Mutating a helical minibinder against an OB domain-containing protein

A phenylalanine closed the chain of the target, an OB domain-containing protein, and offered its aromatic ring to a 74-residue, three-helix minibinder. Elsewhere the site mixed greasy side chains with charged and polar ones. All structures and binding effects described here were computed, not measured in a laboratory.

Target sequence: MLDFLGDLRRTHMCGALRASDAEKKAVLMGWVNRRRDLGNLIFIDVRDRTGITQVVFHKENNPALHQKAGELRNEYVIAAIGAVKLREPNTINKNIGTGEIELIAEELRILNEAKQPQFLPGDSVAAQGGDCHSRLSFISGIF

Starting binder sequence: SGELRETVRKFEERMTKLIAKYGNEESVKVFNKHMKKIKKILKSPPSEKQLGYILDFIEDFAQVMAIFARDANQ

This is the structural model for those sequences.
């Protein structure tokens, strides 16, 4: 079921949040770039023209919202509302400008359901086998 | 492949400790399911797709446990 925006207004572009925005409330609007369901947590990369912010849906904090996030698919157009939080240092994503933070979701609006485009810029899985070697080297250093 | 196997071993050891401290029944089930699959993959050299899956899970689950730990300390 699709939602309406009503009076909701974007506060930040998806690529604009930084560590200095920690503890602020933010409203992001964009499309689902990537969805990962880890059970208690669902991670959604929300993308617009300026970049990506990771949005976290927390089952124990808001079961209904978490269930709603389970309906998301790639390329859905959404608005996500929540609190900006600093990531733990070992989980910082150095590959994106917003990688020091995440948005802890408090509300979700599903604005459009769309088919996944066949050729998306910035797909996490590179056709060439990308950076798996560098990812492994980095991860091994953490543990 | 030696580096990957060692990295997975260290990851499992650390996440098992974090799950015991901050986890719940669902987090244990998710972890065990993915670790079983990862260990099966590692019986042979993984394909590029399989390696991506392993690295994705390691990164994602570490984030899950970091968030659980942060929440427990509020």
């Amino acid at each position: 079921m699709l939602d309406f925006l009503g009076d909701l207004r974007r506060t930040h572009m998806c690529g604009a949040l930084r560590a200095s925005d920690a503890e602020k409330k933010a409203v992001l609007m964009g499309w689902v770039n990537r969805r990962r369901d880890l059970g208690n947590l669902i991670f959604i990369d929300v993308r617009d023209r300026t970049g990506i912010t990771q949005v976290v849906f927390h089952k124990e904090n808001n079961p209904a919202l978490h269930q709603k996030a389970g309906e998301l698919r790639n390329e859905y157009v959404i608005a996500a509302i929540g609190a900006v939080k600093l990531r733990e240092p070992n989980t910082i994503n150095k590959n994106i400008g917003t990688g020091e933070i995440e948005l802890i979701a408090e509300e979700l609006r599903i604005l459009n359901e769309a088919k996944q485009p066949q050729f998306l810029p910035g797909d996490s899985v590179a056709a060439q086998g990308g950076d798996c070697h560098s990812r492994l080297s980095f991860i091994s250093g953490i543990f | 492949s030696g580096e990957l196997r060692e990295t997975v071993r260290k990851f499992e050891e650390r996440m098992t400790k974090l799950i015991a401290k901050y986890g719940n029944e669902e987090s244990v089930k998710v972890f065990n399911k993915h670790m079983k699959k990862i260990k099966k993959i590692l019986k042979s050299p993984p394909s590029e797709k399989q390696l991506g899956y392993i690295l994705d899970f390691i990164e994602d689950f570490a984030q899950v446990m970091a968030i659980f730990a942060r929440d427990a300390n509020q």

The binder's first helix lay against target L136, I139, S140 and the terminal F143, and its second helix reached the target loop from L38 to N40. The third helix ran across the target's strands and carried most of the interface. Each step tested a mutation on the best design so far, called the template.

Basically, F68V pushed predicted binding downward. On the binder's third helix, F68 had rested against target N40 and L41, whereas valine only grazed N40. Binder E26 also lost its hydrogen bond to N40. The short, branched side chain probably could not cover the surface that the ring had, and F68 stayed.

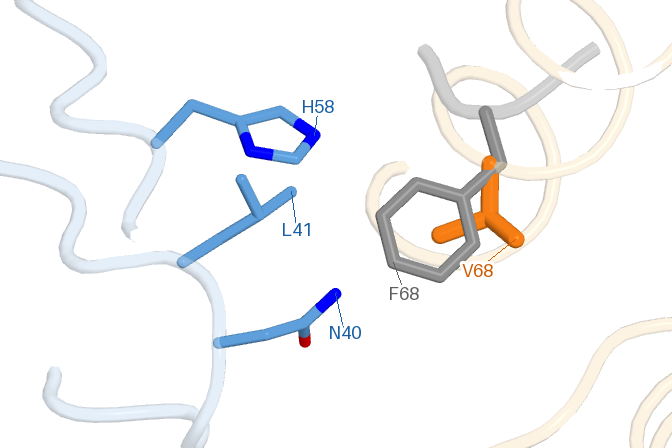
F68V beside target N40, L41 and H58, with the old side chain in gray, the new one in orange and target residues in blue. Dashes in these pictures mark polar contacts in a single prediction; some don't hold up in repeat predictions, and the text doesn't count them.

The takeaway for K10Q was that predicted binding held steady. Lysine and glutamine both leaned from the first helix onto target F143, which suggested that the contact did not depend on a positive charge. The template kept K10.

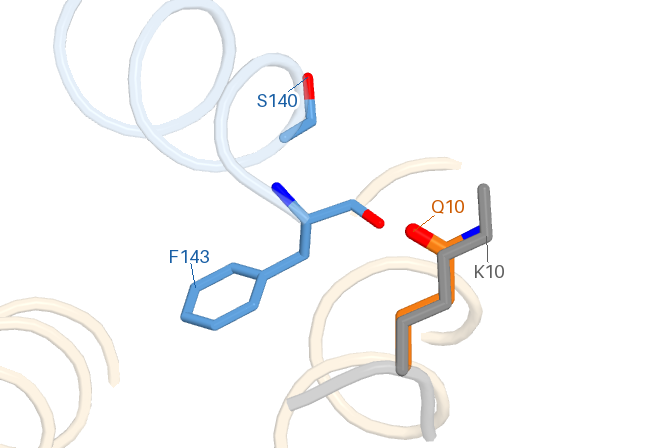
K10Q with target S140 and F143.

The G52S variant was predicted to bind about as strongly as the template. Glycine, early in the third helix, only brushed target C132 and R135, and serine did the same. The added hydroxyl found no steady partner on the target, and the mutation was not kept.

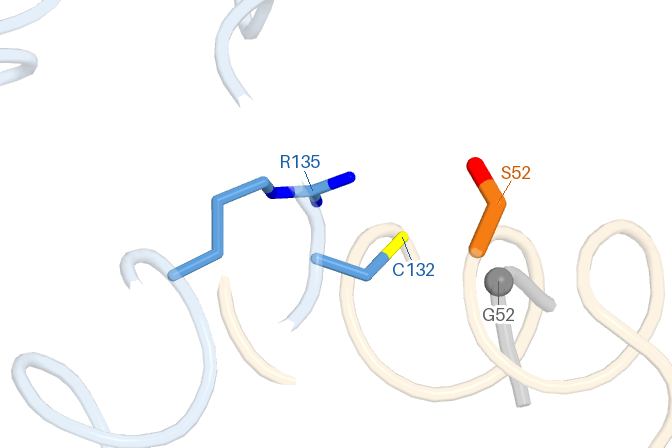
G52S with target C132 and R135.

As for D60M, the binder was predicted to hold the target far more loosely. D60, in the middle of the third helix, had formed a salt bridge with target R36 while lying against L38 and F43. The methionine variant could not be placed reliably, so its contacts were unknown. Removing the charge that answered R36 was a plausible cause, though the longer side chain may also have fitted badly. D60 remained.

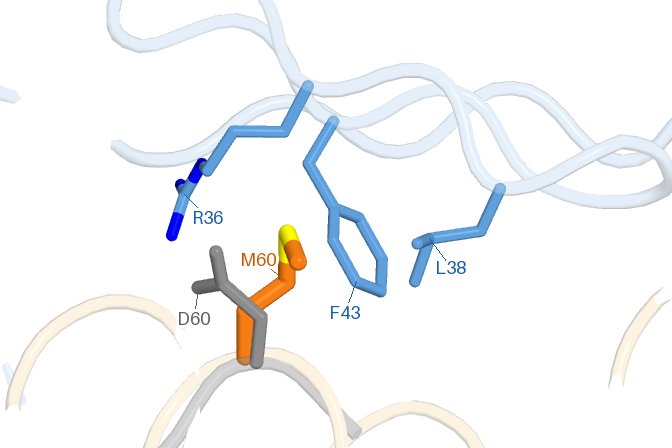
D60M with target R36, L38 and F43.

The predicted consequence of D56Q was strengthened binding. One helical turn before D60, the aspartate had made salt bridges with target R34 and R135. Glutamine instead hydrogen-bonded to R34 and lay against R34 and R36. Elsewhere, binder N24 gained a hydrogen bond to target N40, and binder Q63 gained one to E102. A longer, neutral amide seemed to fit these arginines better than a short acid, perhaps because it cost less to strip of water. D56Q entered the template.

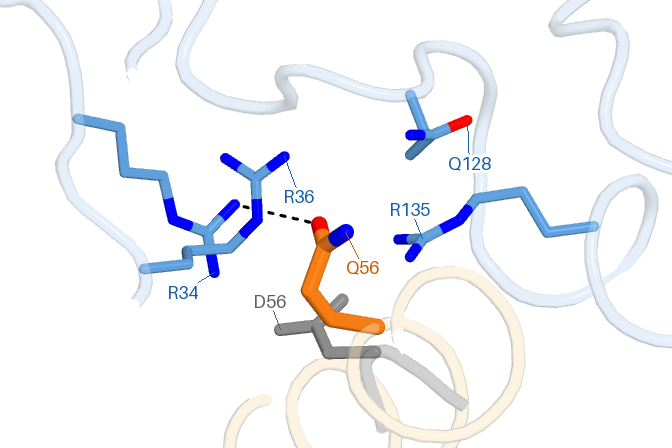
D56Q with target R34, R36, Q128 and R135.

Q63L drove predicted binding sharply downward. From the third helix, Q63 had touched target F43 and T91 and hydrogen-bonded to Q54 and E102. No dependable arrangement on the target emerged for the variant. Leucine is similar in size but its side chain cannot form hydrogen bonds, so it probably left those polar groups unsatisfied. The template kept Q63.

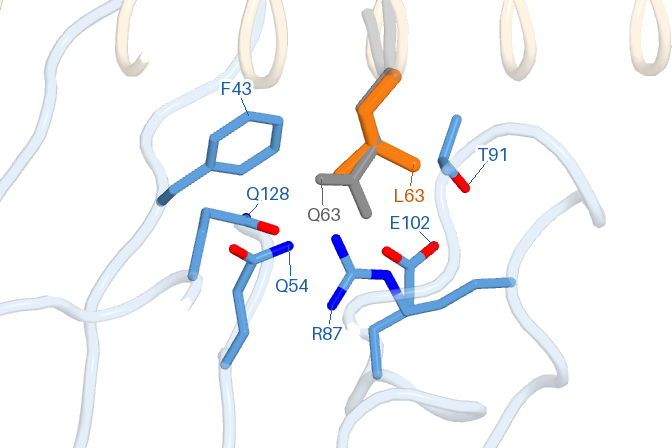
Q63L laid onto the earlier design's pose, with target F43, Q54, T91 and E102.

For T7W, the upshot was little change in predicted binding. Tryptophan on the first helix met the same target residues as threonine had: L136, I139 and S140. Nearby, binder E3 lost its hydrogen bond to S140 and binder K10 came off F143, which may have offset any benefit from the larger ring. T7 stayed.

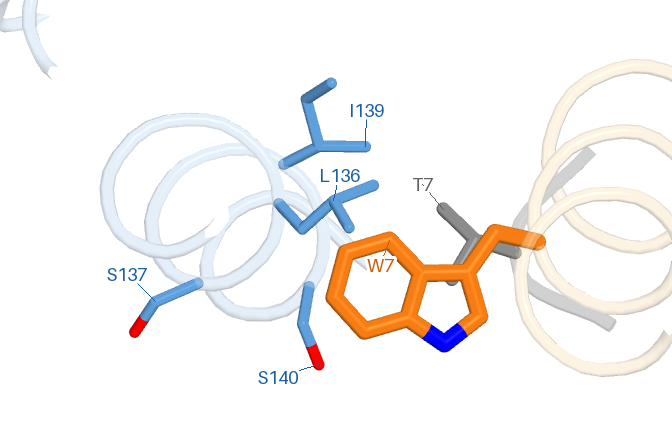
T7W with target L136, I139 and S140.

When L51A was assessed, the variant's predicted binding roughly matched the template's. Near the start of the third helix, leucine had rested on target C132, while alanine made no lasting contact. That touch at the rim of the site appeared dispensable, but trimming it brought no advantage and L51 was retained.

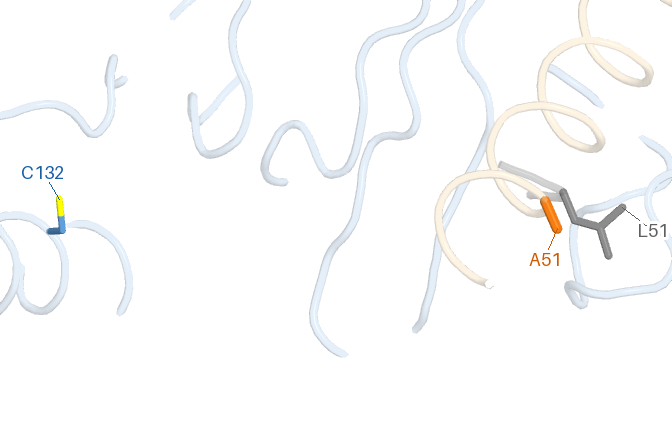
L51A with target C132.

With E26D, the modelled binder held the target more loosely. On the second helix, E26 had lain against target G39 and N40, hydrogen-bonded to N40 and paired with K59. Aspartate kept the salt bridge and still touched N40, but lost G39 and the hydrogen bond. Hydrogen bonds from binder N24 to target E60 and from binder D71 to H58 also disappeared. Charge alone seemed insufficient without glutamate's reach, so E26 stayed.

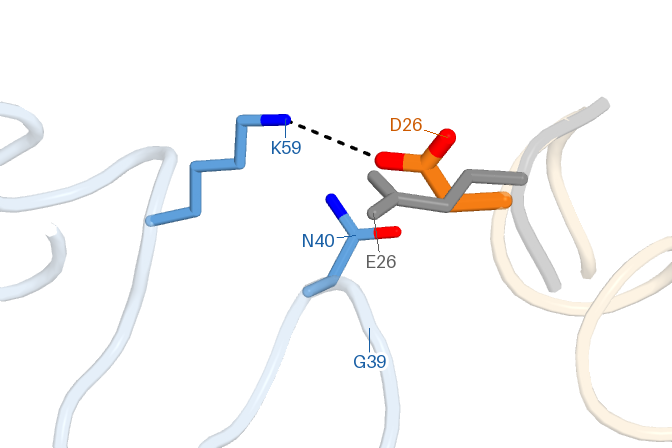
E26D with target G39, N40 and K59.

D71E resulted in stronger predicted binding. Near the end of the third helix, aspartate had hydrogen-bonded to target H58. Glutamate kept that bond, added one to N61 and lay against the H58 ring, although binder Q56 no longer rested on R34. The extra methylene probably brought the carboxylate within range of both partners. D71E joined D56Q in the template.

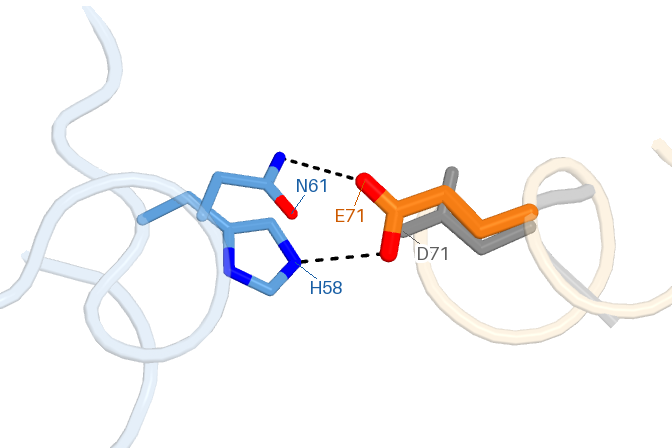
D71E with target H58 and N61.

In short, Q56D moved predicted binding downward. In this template, binder Q56 lay against target R36. Restoring aspartate traded that contact for a salt bridge with R135, and binder E71 stopped resting on H58. The reversal supported the earlier inference that fit mattered more than opposite charge at this position. Q56 remained.

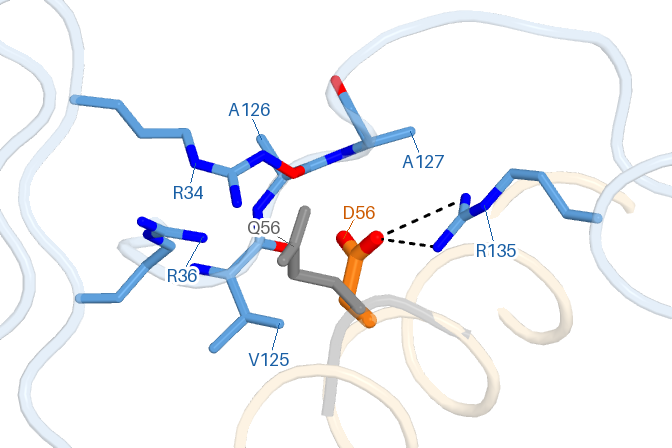
Q56D with target R34, R36 and R135.

The verdict on E71H was that predicted binding deteriorated. Histidine still lay against target H58 but made neither of glutamate's hydrogen bonds, to H58 or N61. Since both histidine and the shorter aspartate missed N61, the position seemed to favor a long, flexible hydrogen-bond acceptor. The template kept E71.

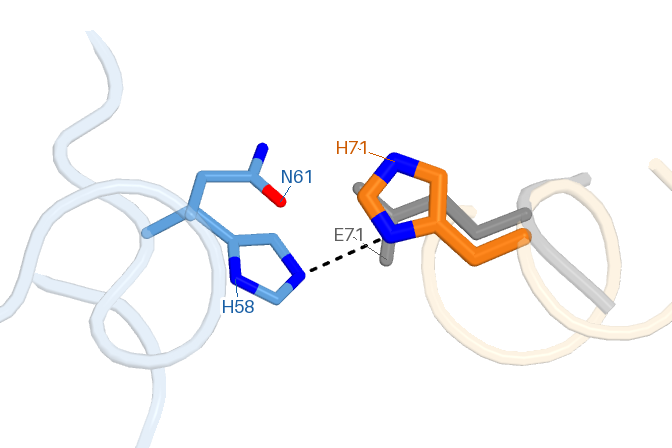
E71H with target H58 and N61.

The E48A variant was expected to bind about as well as the template. At the start of the third helix, glutamate had only skimmed target C132, and alanine had no consistent contact. There was apparently little to lose this far out, and the mutation was not adopted.

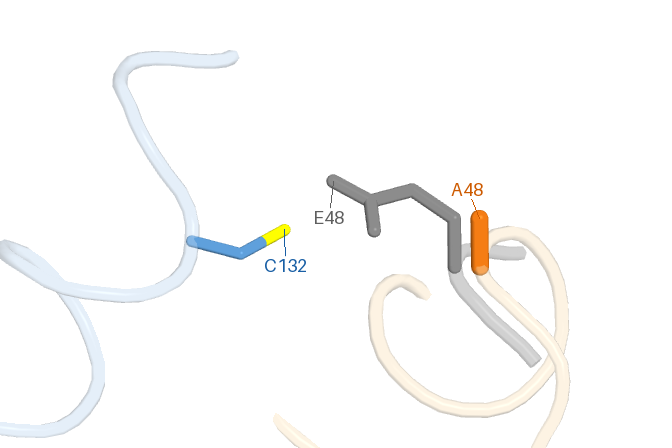
E48A with target C132.

Turning to E59F, the binder was predicted to grip the target less tightly. On the third helix, E59 had formed a salt bridge with target R135 and touched I139. Phenylalanine lost both and settled against T91, I92, N93 and F138. The new packing apparently did not repay the loss, perhaps because Q56 offered R135 no replacement charge. E59 stayed.

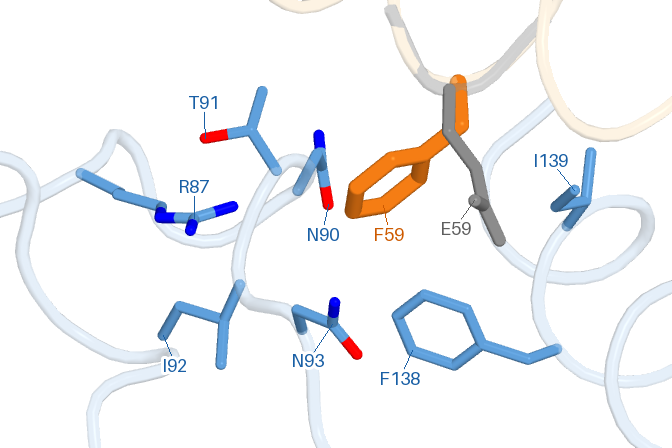
E59F with target T91, I92, N93, F138 and I139.

The computed effect of L51M was preserved binding. Methionine rested on target C132 just as leucine had. Together with the alanine result, this suggested that the position was indifferent to the size of a nonpolar side chain. The template was unchanged.

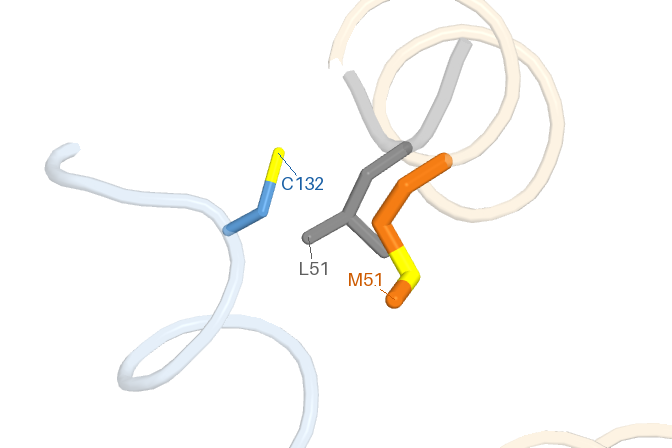
L51M with target C132.

R70S moved predicted binding essentially nowhere. Late in the third helix, arginine had hydrogen-bonded to the backbone of target L86 and formed a salt bridge with E102. Serine gave these up and hydrogen-bonded to E88. The new bond may have compensated, or the old ones may have been worth little, and the contacts could not settle which. R70 was retained.

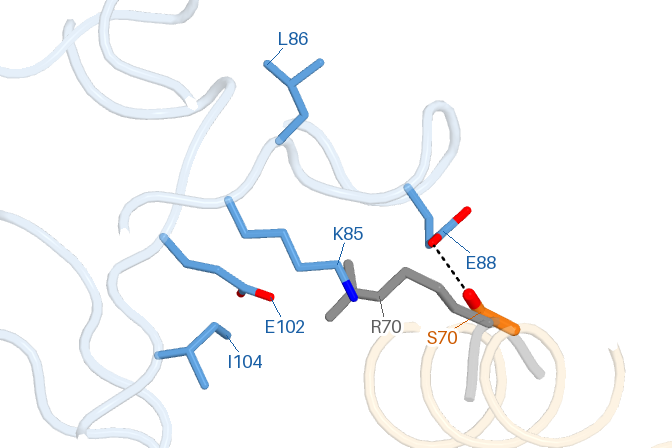
R70S with target K85, L86, E88 and E102.

The takeaway for A62M was that predicted binding improved. Alanine, midway along the third helix, had scarcely reached target T91 and F143. Methionine extended to N90, I142 and F143, and binder I67 gained contact with E102. Binder M15 and I58 came off F143, and E71 no longer rested on H58. The flexible, nonpolar chain probably filled spare room beside the target's terminal residues well enough to outweigh those losses. A62M entered the template.

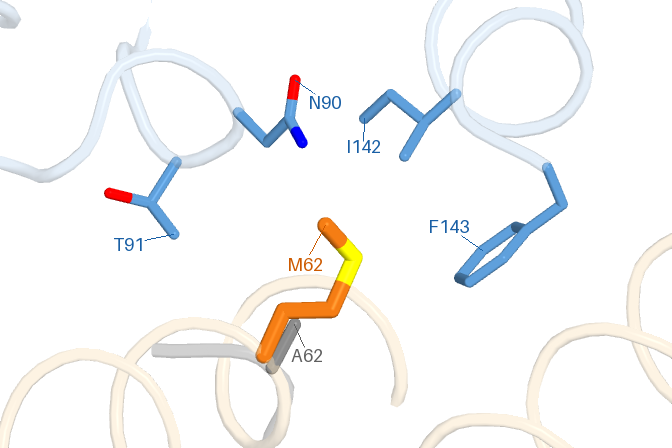
A62M with target N90, T91, I142 and F143.

Assessed again with M62 present, L51M gave a variant predicted to bind about as strongly as the template. Either side chain still lay against target C132, so the new background had revealed no preference. L51 stayed.

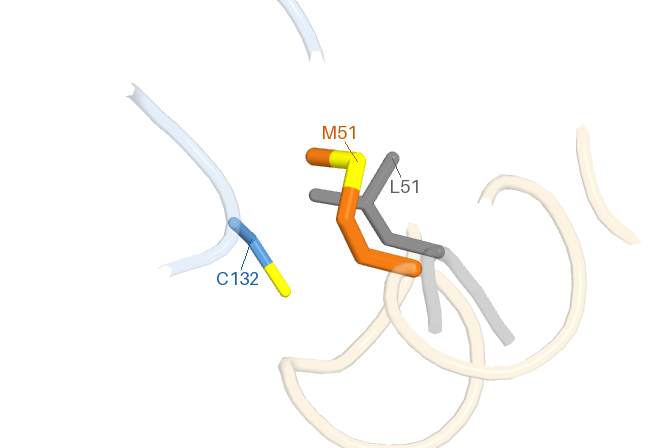
L51M with target C132, in the template carrying M62.

The best design overall carried D56Q, A62M and D71E, all on the third helix. It was predicted to bind far better than the starting design, and its interface was modelled with confidence.

Final binder sequence: SGELRETVRKFEERMTKLIAKYGNEESVKVFNKHMKKIKKILKSPPSEKQLGYILQFIEDFMQVMAIFAREANQ

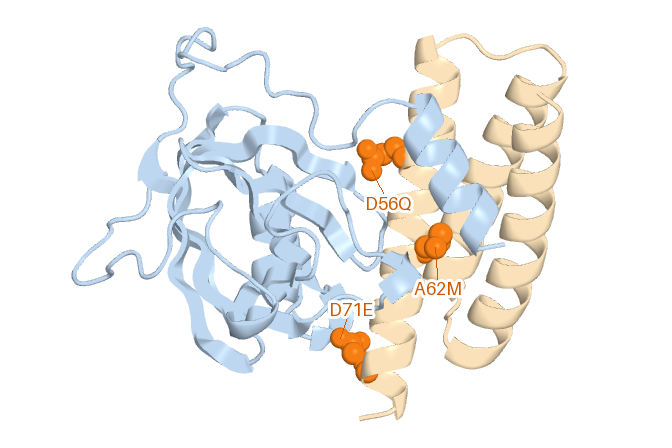
The whole final complex, with the target in pale blue, the binder in pale orange and side chains that differ from the start as orange spheres.

For this target, the predictions favored a third helix with well-matched polar groups at its center: aspartate at binder position 60 against target R36, and glutamine at 63 against Q54 and E102. Nonpolar replacements at those positions caused the largest predicted losses. Around them, the predictions preferred glutamate at 59 for R135, neutral glutamine at 56 along R34 and R36, and glutamate over aspartate at both 26 and 71, where length brought hydrogen bonds to N40 and N61 within reach.

Nonpolar bulk was favored at binder position 62, as methionine against target I142 and F143, and at 68, as phenylalanine over N40 and L41. Binder L55, V64 and I67 also packed against the target but were never varied. Positions 7, 10, 48, 51, 52 and 70 tolerated the substitutions tried without a predicted gain. The predictions argued against shortening side chains that just reached their partners, placing histidine at 71, giving up the polar contacts at 59, 60 or 63 for grease, and assuming that every target arginine called for an acid.